The site considered here on enoyl-CoA hydratase posed a problem of mixed chemistry. Its largely helical surface placed acidic and amide side chains among aliphatic and aromatic ones, so a binder had to cover nonpolar patches without leaving polar groups buried and unpaired. The binder was a nanobody (VHH), and both chains are numbered sequentially, without an antibody numbering scheme. All structures and effects came from computation, and none was measured experimentally.

Target sequence: MTLIRVTHITQQSITYWRPLINLKTPTISMIQGVAAGGGCEIATATDIRIATPTTRMGIPVARLGITIGHREMTSLINLIGKGNALYILLSGRLVDGETALSMGLVTQVVPELDLEHITYQLAAEISQLAPLSHAINKEILNNVIESPSLSGLSQLQKELPLKQFDTKDYKEGYNAFLEKRKPDFIGE

Starting nanobody: QVQLVESGGGLVQPGGSLRLSCVASGFIGKNYTINWFRQAPGKEREFVAGVNWDNGLTYYADSVKGRFTVSRDDAKNTVYLQMNSLKPEDTGVYYCKRDRRNTDDSLWGQGTQVTVSS

Folding the sequences together gives this model.
């Protein structure tokens, strides 16, 4: 589980957040204050974003005379769609937390005081669930994004959903449900 | 009617330990969490550590992970915060807060002072 605090980050290098997209483990951005340019791009590279009503987010590349990269644009469009992506990029505006929520740029908006405990609570809950299920679901998601028609998937990619049935964690989850107890997942 | 009462604060030297208690006077039901916060003079309250009441899952802010431990005693309706390796930056008023998940329903305790200084 990777938790990233995003506040007052300026763009330094595009390459710093490319590994975040490829992480097998779940990633959460906890966003307070201003997440502009590279800060917003880092946030869009994580799986879940939690922000506050007073959060300000955007990618004001047009104000700086620069452009967004193709991979960062893909992440943005997948979250908020073409129209909202162009609004942010062309206007150079930073949107508040409620606007970001309505666009799909963030997953949840909570009061500033509650940001940390809600985020850490969610991270802890996700960490108690099946790690292989998390990793495989993220891989399937990326495969679908890269091959929307599904016709381009390799045989190994097509078989990814079937791997869940061969894990010890699948058997543990099934047995724990039948026995009405808490499962003990080990990542195997 | 539920009330939260913190205790166990005091003055301690850097590197020392304290154990805080948060006693609830009523039921803490399913879907509640108990969260510790602290507030240094002139600063905003900040999250420290918490526990899910229904399954005992604990979680910690990065600044305290490895040094602080949350535990609970269901029979006494009490949550503890064991604070080890205390630093001057841990100084502040420590509050417990009961939160109901997926709502804005919350309840604060009165706070207990923790001071870390030589």
């Amino acid at each position: 589980m990777t938790l990233i605090r995003v506040t007052h980050i300026t763009q330094q290098s595009i390459t710093y957040w490319r590994p975040l997209i490829n992480l097998k483990t779940p990633t959460i951005s906890m966003i307070q204050g201003v997440a502009a340019g590279g800060g917003c791009e880092i946030a869009t590279a994580t799986d879940i974003r939690i922000a506050t009503p007073t959060t300000r987010m955007g990618i004001p590349v047009a104000r700086l005379g620069i452009t967004i990269g193709h991979r960062e644009m893909t992440s943005l469009i997948n979250l908020i769609g073409k129209g909202n992506a162009l609004y942010i990029l062309l206007s150079g505006r930073l949107v508040d937390g409620e606007t970001a929520l309505s666009m799909g740029l963030v997953t949840q908006v909570v009061p500033e005081l509650d940001l940390e405990h809600i985020t850490y609570q969610l991270a802890a809950e996700i960490s108690q669930l099946a790690p292989l299920s998390h990793a495989i679901n993220k891989e399937i998601l990326n495969n679908v994004i890269e091959s929307p028609s599904l016709s381009g998937l390799s045989q190994l990619q097509k078989e990814l959903p079937l791997k869940q049935f061969d894990t010890k964690d699948y058997k543990e989850g099934y047995n724990a449900f039948l026995e009405k107890r808490k499962p003990d997942f080990i990542g195997e | 009617q539920v009330q939260l009462v913190e205790s166990g604060g005091g003055l301690v030297q850097p590197g020392g330990s304290l154990r805080l208690s948060c006693v609830a006077s009523g039921f803490i039901g399913k879907n509640y969490t108990i969260n510790w916060f602290r507030q240094a003079p002139g600063k905003e309250r900040e999250f420290v550590a918490g526990v899910n009441w229904d399954n005992g899952l604990t979680y910690y802010a990065d600044s305290v992970k490895g040094r602080f431990t949350v535990s609970r005693d269901d029979a006494k309706n009490t949550v503890y915060l064991q604070m080890n390796s205390l630093k001057p930056e841990d100084t502040g008023v420590y509050y417990c807060k009961r939160d109901r998940r997926n709502t804005d329903d919350s309840l604060w305790g009165q706070g207990t002072q923790v001071t870390v200084s030589s």

In the starting model, the nanobody's framework and three complementarity-determining regions (CDRs) met the target from Leu113 to Gln128. Each variant was built on, and compared with, the incumbent, meaning the best design up to that point.

## Variant 1

In the binder's CDR2, Leu57 was changed to Ser and Tyr59 to His. The leucine had rested against target Ala124, Glu125 and Gln128, and the tyrosine against Tyr120 and Gln121. The pair produced much weaker predicted binding, and no reliable binding orientation emerged. Both replacements were smaller and more polar, which may have left the helix poorly covered.

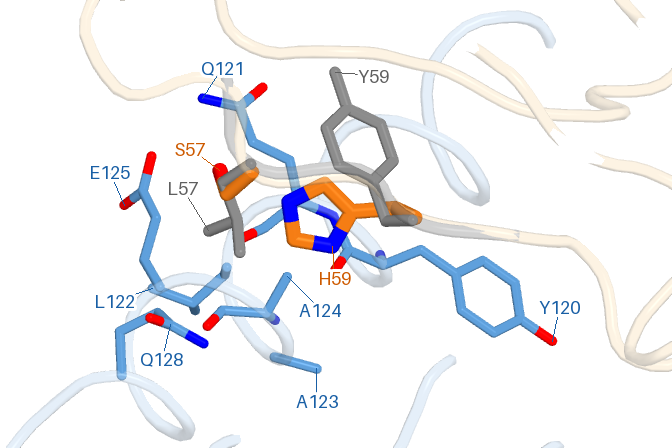
Leu57 to Ser and Tyr59 to His near target Tyr120, Gln121 and Ala124, overlaid on the incumbent's pose, with old side chains gray, new ones orange and target residues blue. Only one of the repeated predictions is pictured each time, with dashes for its possible hydrogen bonds; the text follows the consensus of the predictions, so the two can differ.

## Variant 2

Binder Tyr59 was changed to Leu and, in CDR3, Arg101 to Tyr. Tyr59 had adjoined target Tyr120 and Gln121, while Arg101 had touched Gln121 and formed a salt bridge with Glu125. With these changes engineered in, the target was predicted to find the binder a far looser partner. The model could not place it with confidence. Losing the aromatic ring, the charge pair or both could have been responsible.

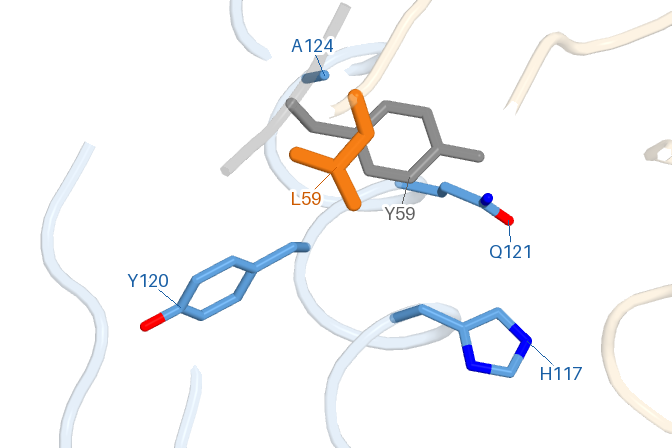
Tyr59 to Leu beside target His117, Tyr120, Gln121 and Ala124.

## Variant 3

Binder Tyr59 to His was combined with Lys97 to Arg in CDR3. The tyrosine had lain along target Tyr120 and Gln121, and the lysine had paired with Asp114. The modelled complex was likely much looser than the incumbent's, and its geometry was uncertain. Although a ring and a positive charge were retained, histidine may have covered too little surface, or the bulkier arginine may have fitted poorly.

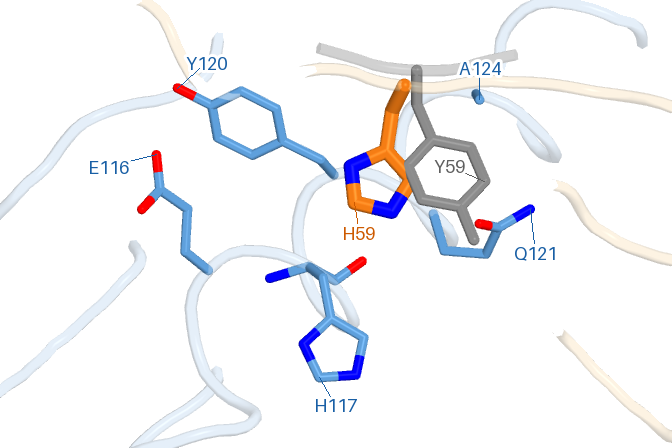
Tyr59 to His beside target His117, Tyr120 and Gln121.

## Variant 4

Binder Asn35 (CDR1) was changed to Arg and Asn52 (CDR2) to Tyr. Asn35 had hydrogen-bonded to target His117, whereas Asn52 had only grazed Gln121 and Glu125. The pair appeared highly detrimental to predicted binding. No dependable complex was obtained, and crowding by either enlarged side chain was a plausible cause.

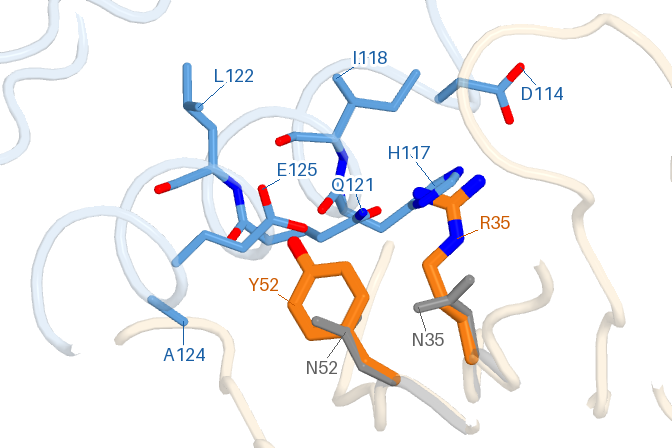
Asn35 to Arg and Asn52 to Tyr near target His117, Gln121 and Glu125, overlaid on the incumbent's pose.

## Variant 5

Binder Leu57 was changed to Gln and Tyr59 to Arg, at the positions that had covered the target helix from Tyr120 to Gln128. The result was far weaker computed binding, with no trustworthy arrangement of the chains. Flexible, polar side chains were probably poor substitutes for a leucine and an aromatic ring.

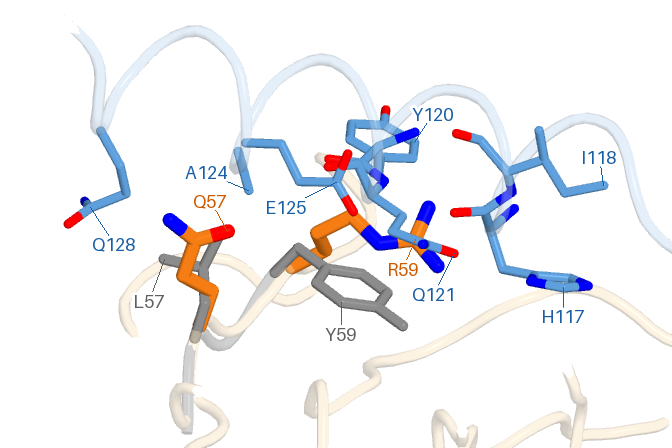
Leu57 to Gln and Tyr59 to Arg near target Tyr120, Gln121, Ala124 and Gln128, overlaid on the incumbent's pose.

## Variant 6

Binder Thr33 (CDR1) was changed to Ser and Asn52 to Ile. Both original residues had brushed target Gln121, and Asn52 also Glu125. Given these changes, the target was expected to find the binder a tighter partner, and this variant became the incumbent.

Ser33 hydrogen-bonded to Gln121, and Ile52 nestled against Gln121 and Glu125. Elsewhere, the binder lost the Asn35 hydrogen bond and the Asp99 contact with target His117. Isoleucine may have helped by covering the methylene groups of two polar side chains, although its effect was not separated from that of serine.

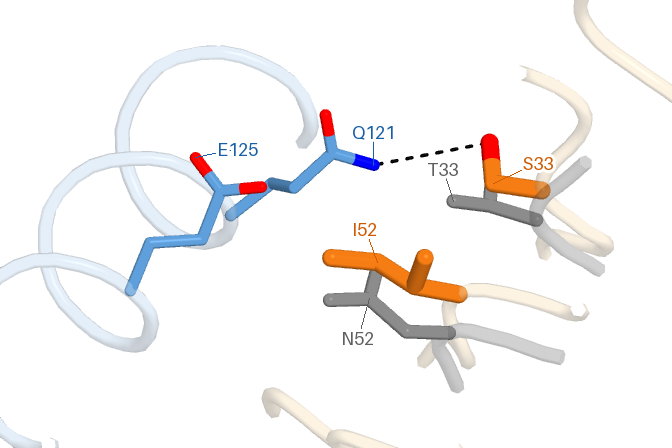
Thr33 to Ser and Asn52 to Ile with target Gln121 and Glu125.

## Variant 7

Binder Leu57 to Asn was paired with Tyr59 to His. In the new incumbent, Leu57 still met target Ala124, Glu125 and Gln128, while Tyr59 touched Tyr120, Gln121 and Ala124 and hydrogen-bonded to Gln121. The complex was predicted to be far looser, and its arrangement could not be resolved. As in variant 1, reduced nonpolar coverage was a likely explanation.

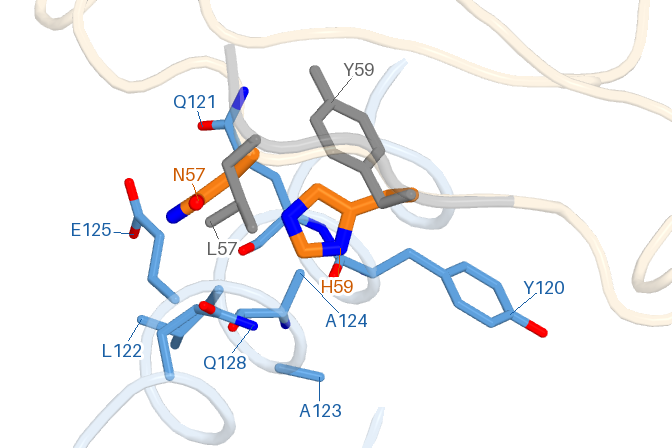
Leu57 to Asn and Tyr59 to His near target Tyr120, Gln121, Ala124 and Glu125, overlaid on the incumbent's pose.

## Variant 8

Binder Leu57 was changed to Ile and its CDR2 neighbour Thr58 to Met. Leu57 had covered target Ala124, Glu125 and Gln128, and Thr58 had scarcely reached Ala124. The pair appeared inconsequential for predicted binding and was not retained. Ile57 kept the leucine's partners and Met58 remained peripheral, suggesting that an aliphatic residue of similar size sufficed at position 57.

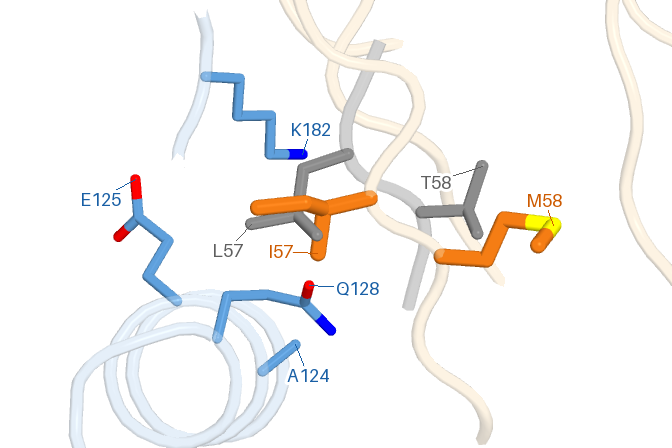
Leu57 to Ile and Thr58 to Met near target Ala124, Glu125 and Gln128.

## Variant 9

Binder Leu57 was changed to Phe and, in CDR3, Asp99 to Asn. Leu57 had sat over target Ala124, Glu125 and Gln128, and Asp99 had been near the similarly charged Asp114. Together the changes produced much weaker modelled binding.

Asn99 touched target His117, and Phe57 met Tyr120 instead of the leucine's partners. Binder Asp54 and Asp62 gained salt bridges to target Lys182 and Arg5, respectively, and Tyr59 reached His117. However, binder Ile52 left Glu125, and the Tyr59 and Asp62 hydrogen bonds to target Gln121 and Tyr120 disappeared. The binder had apparently shifted, perhaps to accommodate the larger ring.

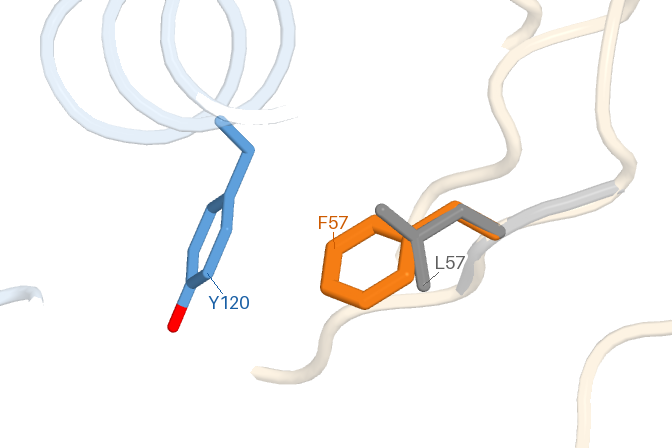
Leu57 to Phe with target Tyr120, the incumbent being overlaid on the new pose.

## Variant 10

Binder Asn35 was changed to Asp and Tyr59 to Leu. The former had touched target His117, and the latter Tyr120, Gln121 and Ala124. The target was predicted to find this binder a much looser partner, and no convincing placement was found. Leucine lacked tyrosine's flat ring and hydroxyl, while aspartate introduced a charge that may have been costly to bury.

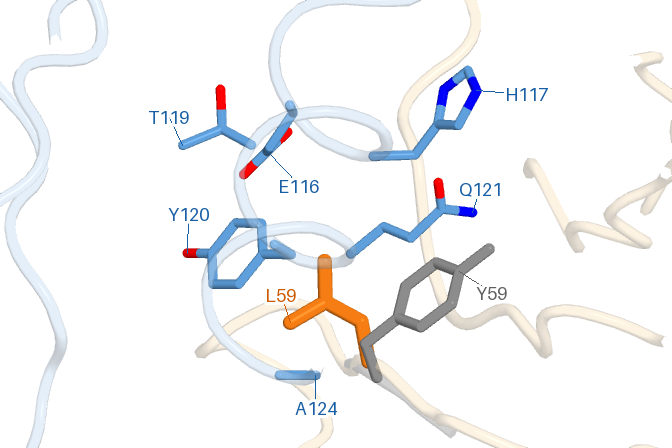
Tyr59 to Leu near target Tyr120, Gln121 and Ala124, overlaid on the incumbent's pose.

## Variant 11

In the binder's CDR1, Asn31 and Ser33 were each changed to Asp. Asn31 had made no consistent target contact, and Ser33 had hydrogen-bonded to target Gln121. The modelled complex was likely about as tight as that of the incumbent, which was kept.

Asp31 likewise lacked a steady partner, and Asp33 preserved the hydrogen bond. The Asn35 hydrogen bond and Asp99 contact with target His117 returned without evident benefit. These two positions seemed tolerant of negative charge.

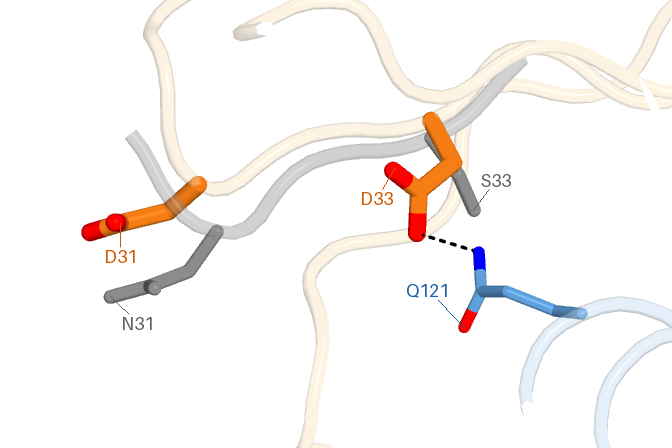
Asn31 to Asp and Ser33 to Asp, shown with target Gln121.

## Variant 12

Binder Asn35 to Asp was combined with Leu57 to Ile. Asn35 had adjoined target His117, and Leu57 had met Ala124, Glu125 and Gln128. The combination appeared strongly detrimental to computed binding.

All these contacts persisted, and Asp35 added a hydrogen bond to His117, so contacts alone did not explain the decline. Because Ile57 had been tolerated in variant 8, Asp35 was the likelier cause, possibly through desolvation of its charge or repulsion from target Asp114.

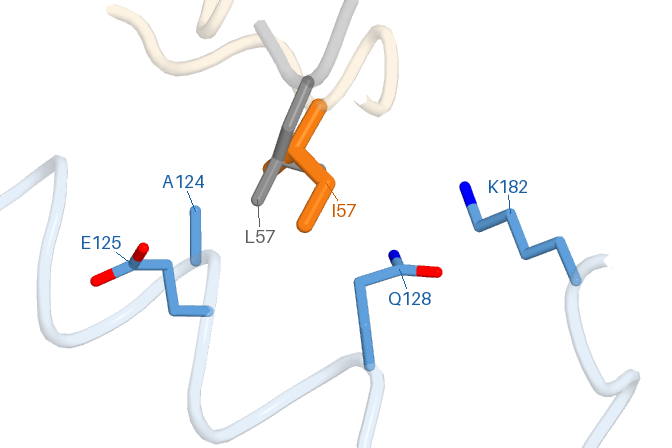
Leu57 to Ile with target Ala124, Glu125 and Gln128.

## Variant 13

Binder Ile52 was changed to Tyr and Leu57 to Gln. Between them, the original residues had covered target Gln121, Ala124, Glu125 and Gln128. What followed was far weaker predicted binding, without a well-defined complex. Tyr52 may have been too bulky or Gln57 too polar, but neither was examined alone.

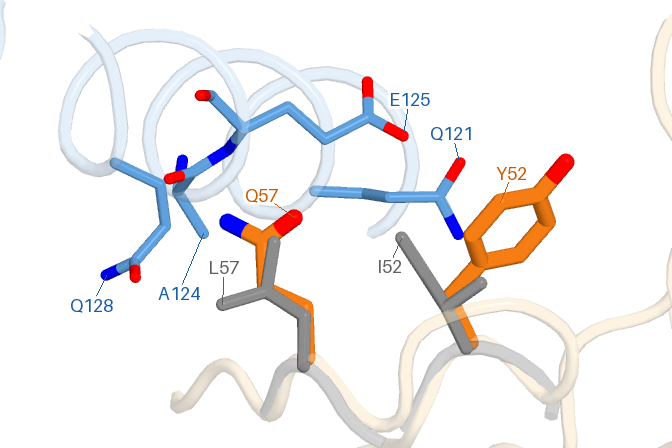
Ile52 to Tyr and Leu57 to Gln near target Gln121, Ala124, Glu125 and Gln128, overlaid on the incumbent's pose.

## Variant 14

Binder Ile52 was changed to Ser and Tyr59 to Thr. Ile52 had leaned on target Gln121 and Glu125, and Tyr59 on Tyr120, Gln121 and Ala124. So altered, the binder was expected to be a far looser partner for the target, and its position remained uncertain. The short hydroxyl-bearing side chains probably could not fill the vacated space.

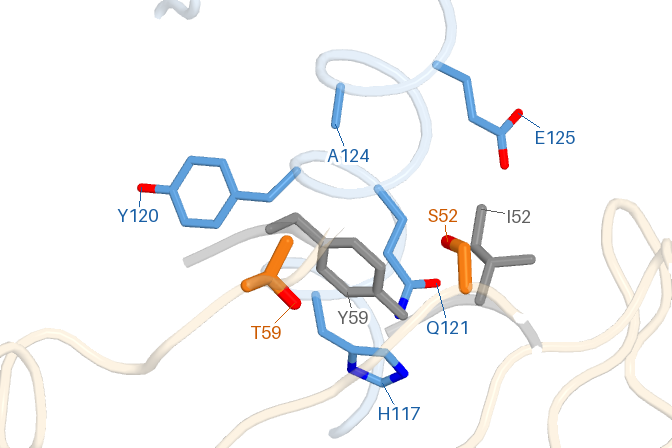
Ile52 to Ser and Tyr59 to Thr near target Tyr120, Gln121, Ala124 and Glu125.

## Variant 15

Binder Ser33 was returned to Thr, and Asp104 in CDR3 was changed to Thr. Ser33 had hydrogen-bonded to target Gln121, whereas Asp104 had lacked a persistent partner. The predicted complex was likely tighter than the incumbent's, and both changes were carried forward.

Thr104 settled against target Pro111. Thr33 only skimmed Gln121, and binder Tyr59 also lost its hydrogen bond to that residue, but the Asn35 hydrogen bond and Asp99 contact with His117 were restored. Threonine may have suited the nonpolar proline ring while removing a negative charge near an acidic surface, although the reversion at position 33 could also have contributed.

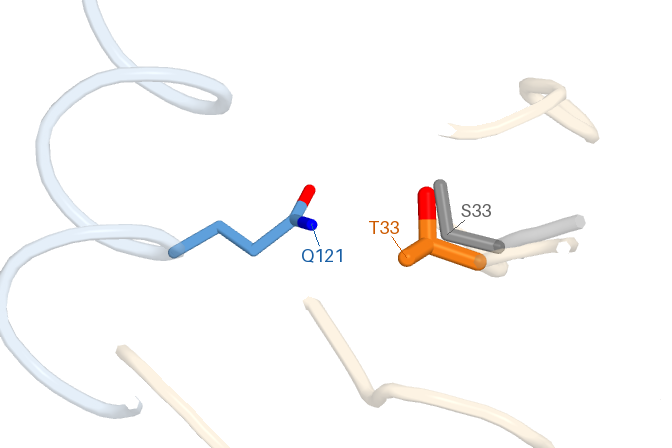
Ser33 to Thr with target Gln121.

## Variant 16

Binder Ile52 was changed to Leu and Tyr59 to Val. Ile52 had contacted target Gln121 and Glu125, and Tyr59 had spanned Tyr120, Gln121 and Ala124. The pair appeared severely detrimental to modelled binding, and no credible orientation was found. Since the exchange at position 52 was conservative, and every variant lacking Tyr59 had fared poorly, loss of the tyrosine was the likelier cause.

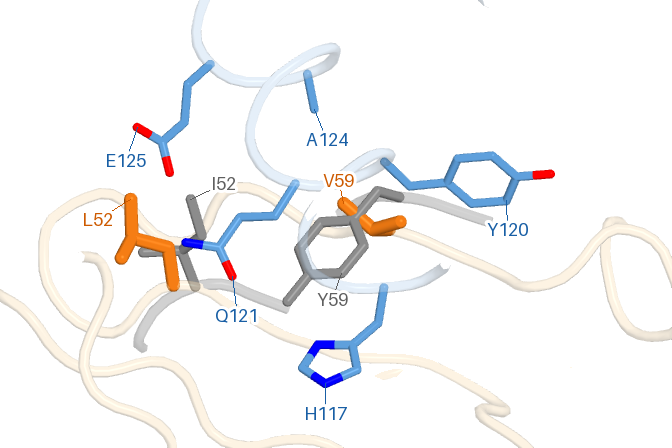
Ile52 to Leu and Tyr59 to Val near target Tyr120, Gln121, Ala124 and Glu125.

## Variant 17

Binder Thr33 was changed to Val and Asp99 to Glu. Thr33 had lightly touched target Gln121, and Asp99 had lain against His117, near Asp114. These changes produced weaker predicted binding, and the incumbent stood.

Val33 made fuller contact with Gln121, and binder Tyr59 regained its hydrogen bond there. Glu99 hydrogen-bonded to His117 but remained near Asp114, while the bond from binder Asn35 to His117 and the contact of Thr104 with Pro111 were lost. The longer acid may have displaced Asn35 and disturbed CDR3 without relieving the repulsion.

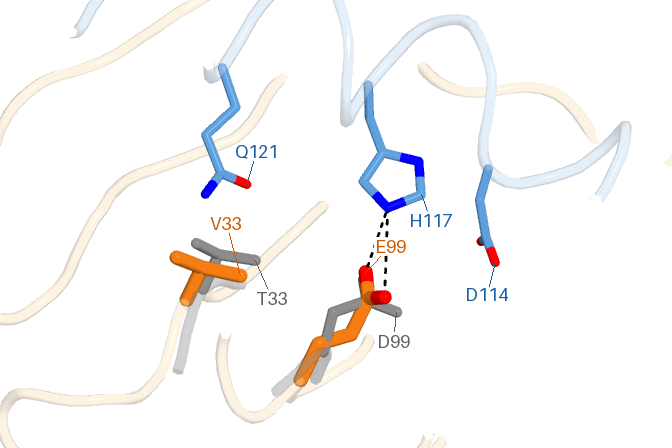
Thr33 to Val and Asp99 to Glu with target Asp114, His117 and Gln121.

## The resulting design and the site's preferences

Variant 15 was the best design overall. It was predicted to bind far better than the starting nanobody, with moderate confidence in the modelled interface. Its only net changes were Asn52 to Ile and Asp104 to Thr.

Final nanobody: QVQLVESGGGLVQPGGSLRLSCVASGFIGKNYTINWFRQAPGKEREFVAGVIWDNGLTYYADSVKGRFTVSRDDAKNTVYLQMNSLKPEDTGVYYCKRDRRNTTDSLWGQGTQVTVSS

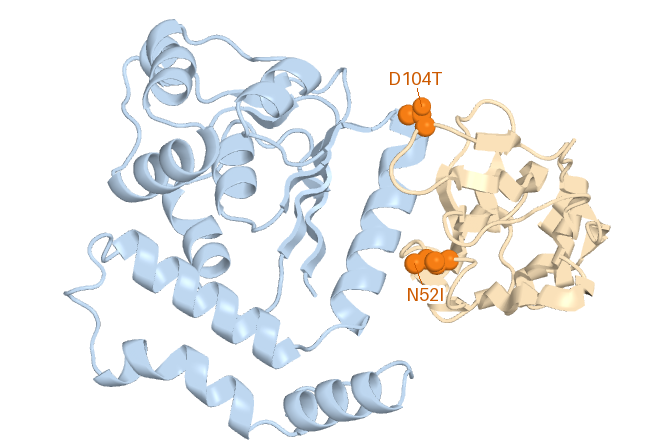
The whole final complex, with the target pale blue, the binder pale orange and the side chains that differ from the start as orange spheres.

The predictions favored a nonpolar CDR2 surface along the target helix: Ile52 against Gln121 and Glu125, Leu or Ile at position 57 against Ala124, Glu125 and Gln128, and Tyr59 against Tyr120, Gln121 and Ala124. They also favored neutral Asn35 at target His117 and Thr104 beside Pro111, while binder position 33 accepted several small residues.

The best model retained salt bridges from binder Lys97 to target Asp114 and from binder Arg101 to target Glu125. The untested framework residues Phe37, Phe47 and Trp108 covered target Leu113, Glu116, His117 and Tyr120, and binder Asp62 hydrogen-bonded to Tyr120.

Because changes always came in pairs, individual assignments remained inferences. With that reservation, the predictions disfavored replacing binder Tyr59, placing polar or aromatic residues at position 57, introducing charge at 35 or using tyrosine at 52. Additional hydrogen bonds and salt bridges did not by themselves bring tighter predicted binding.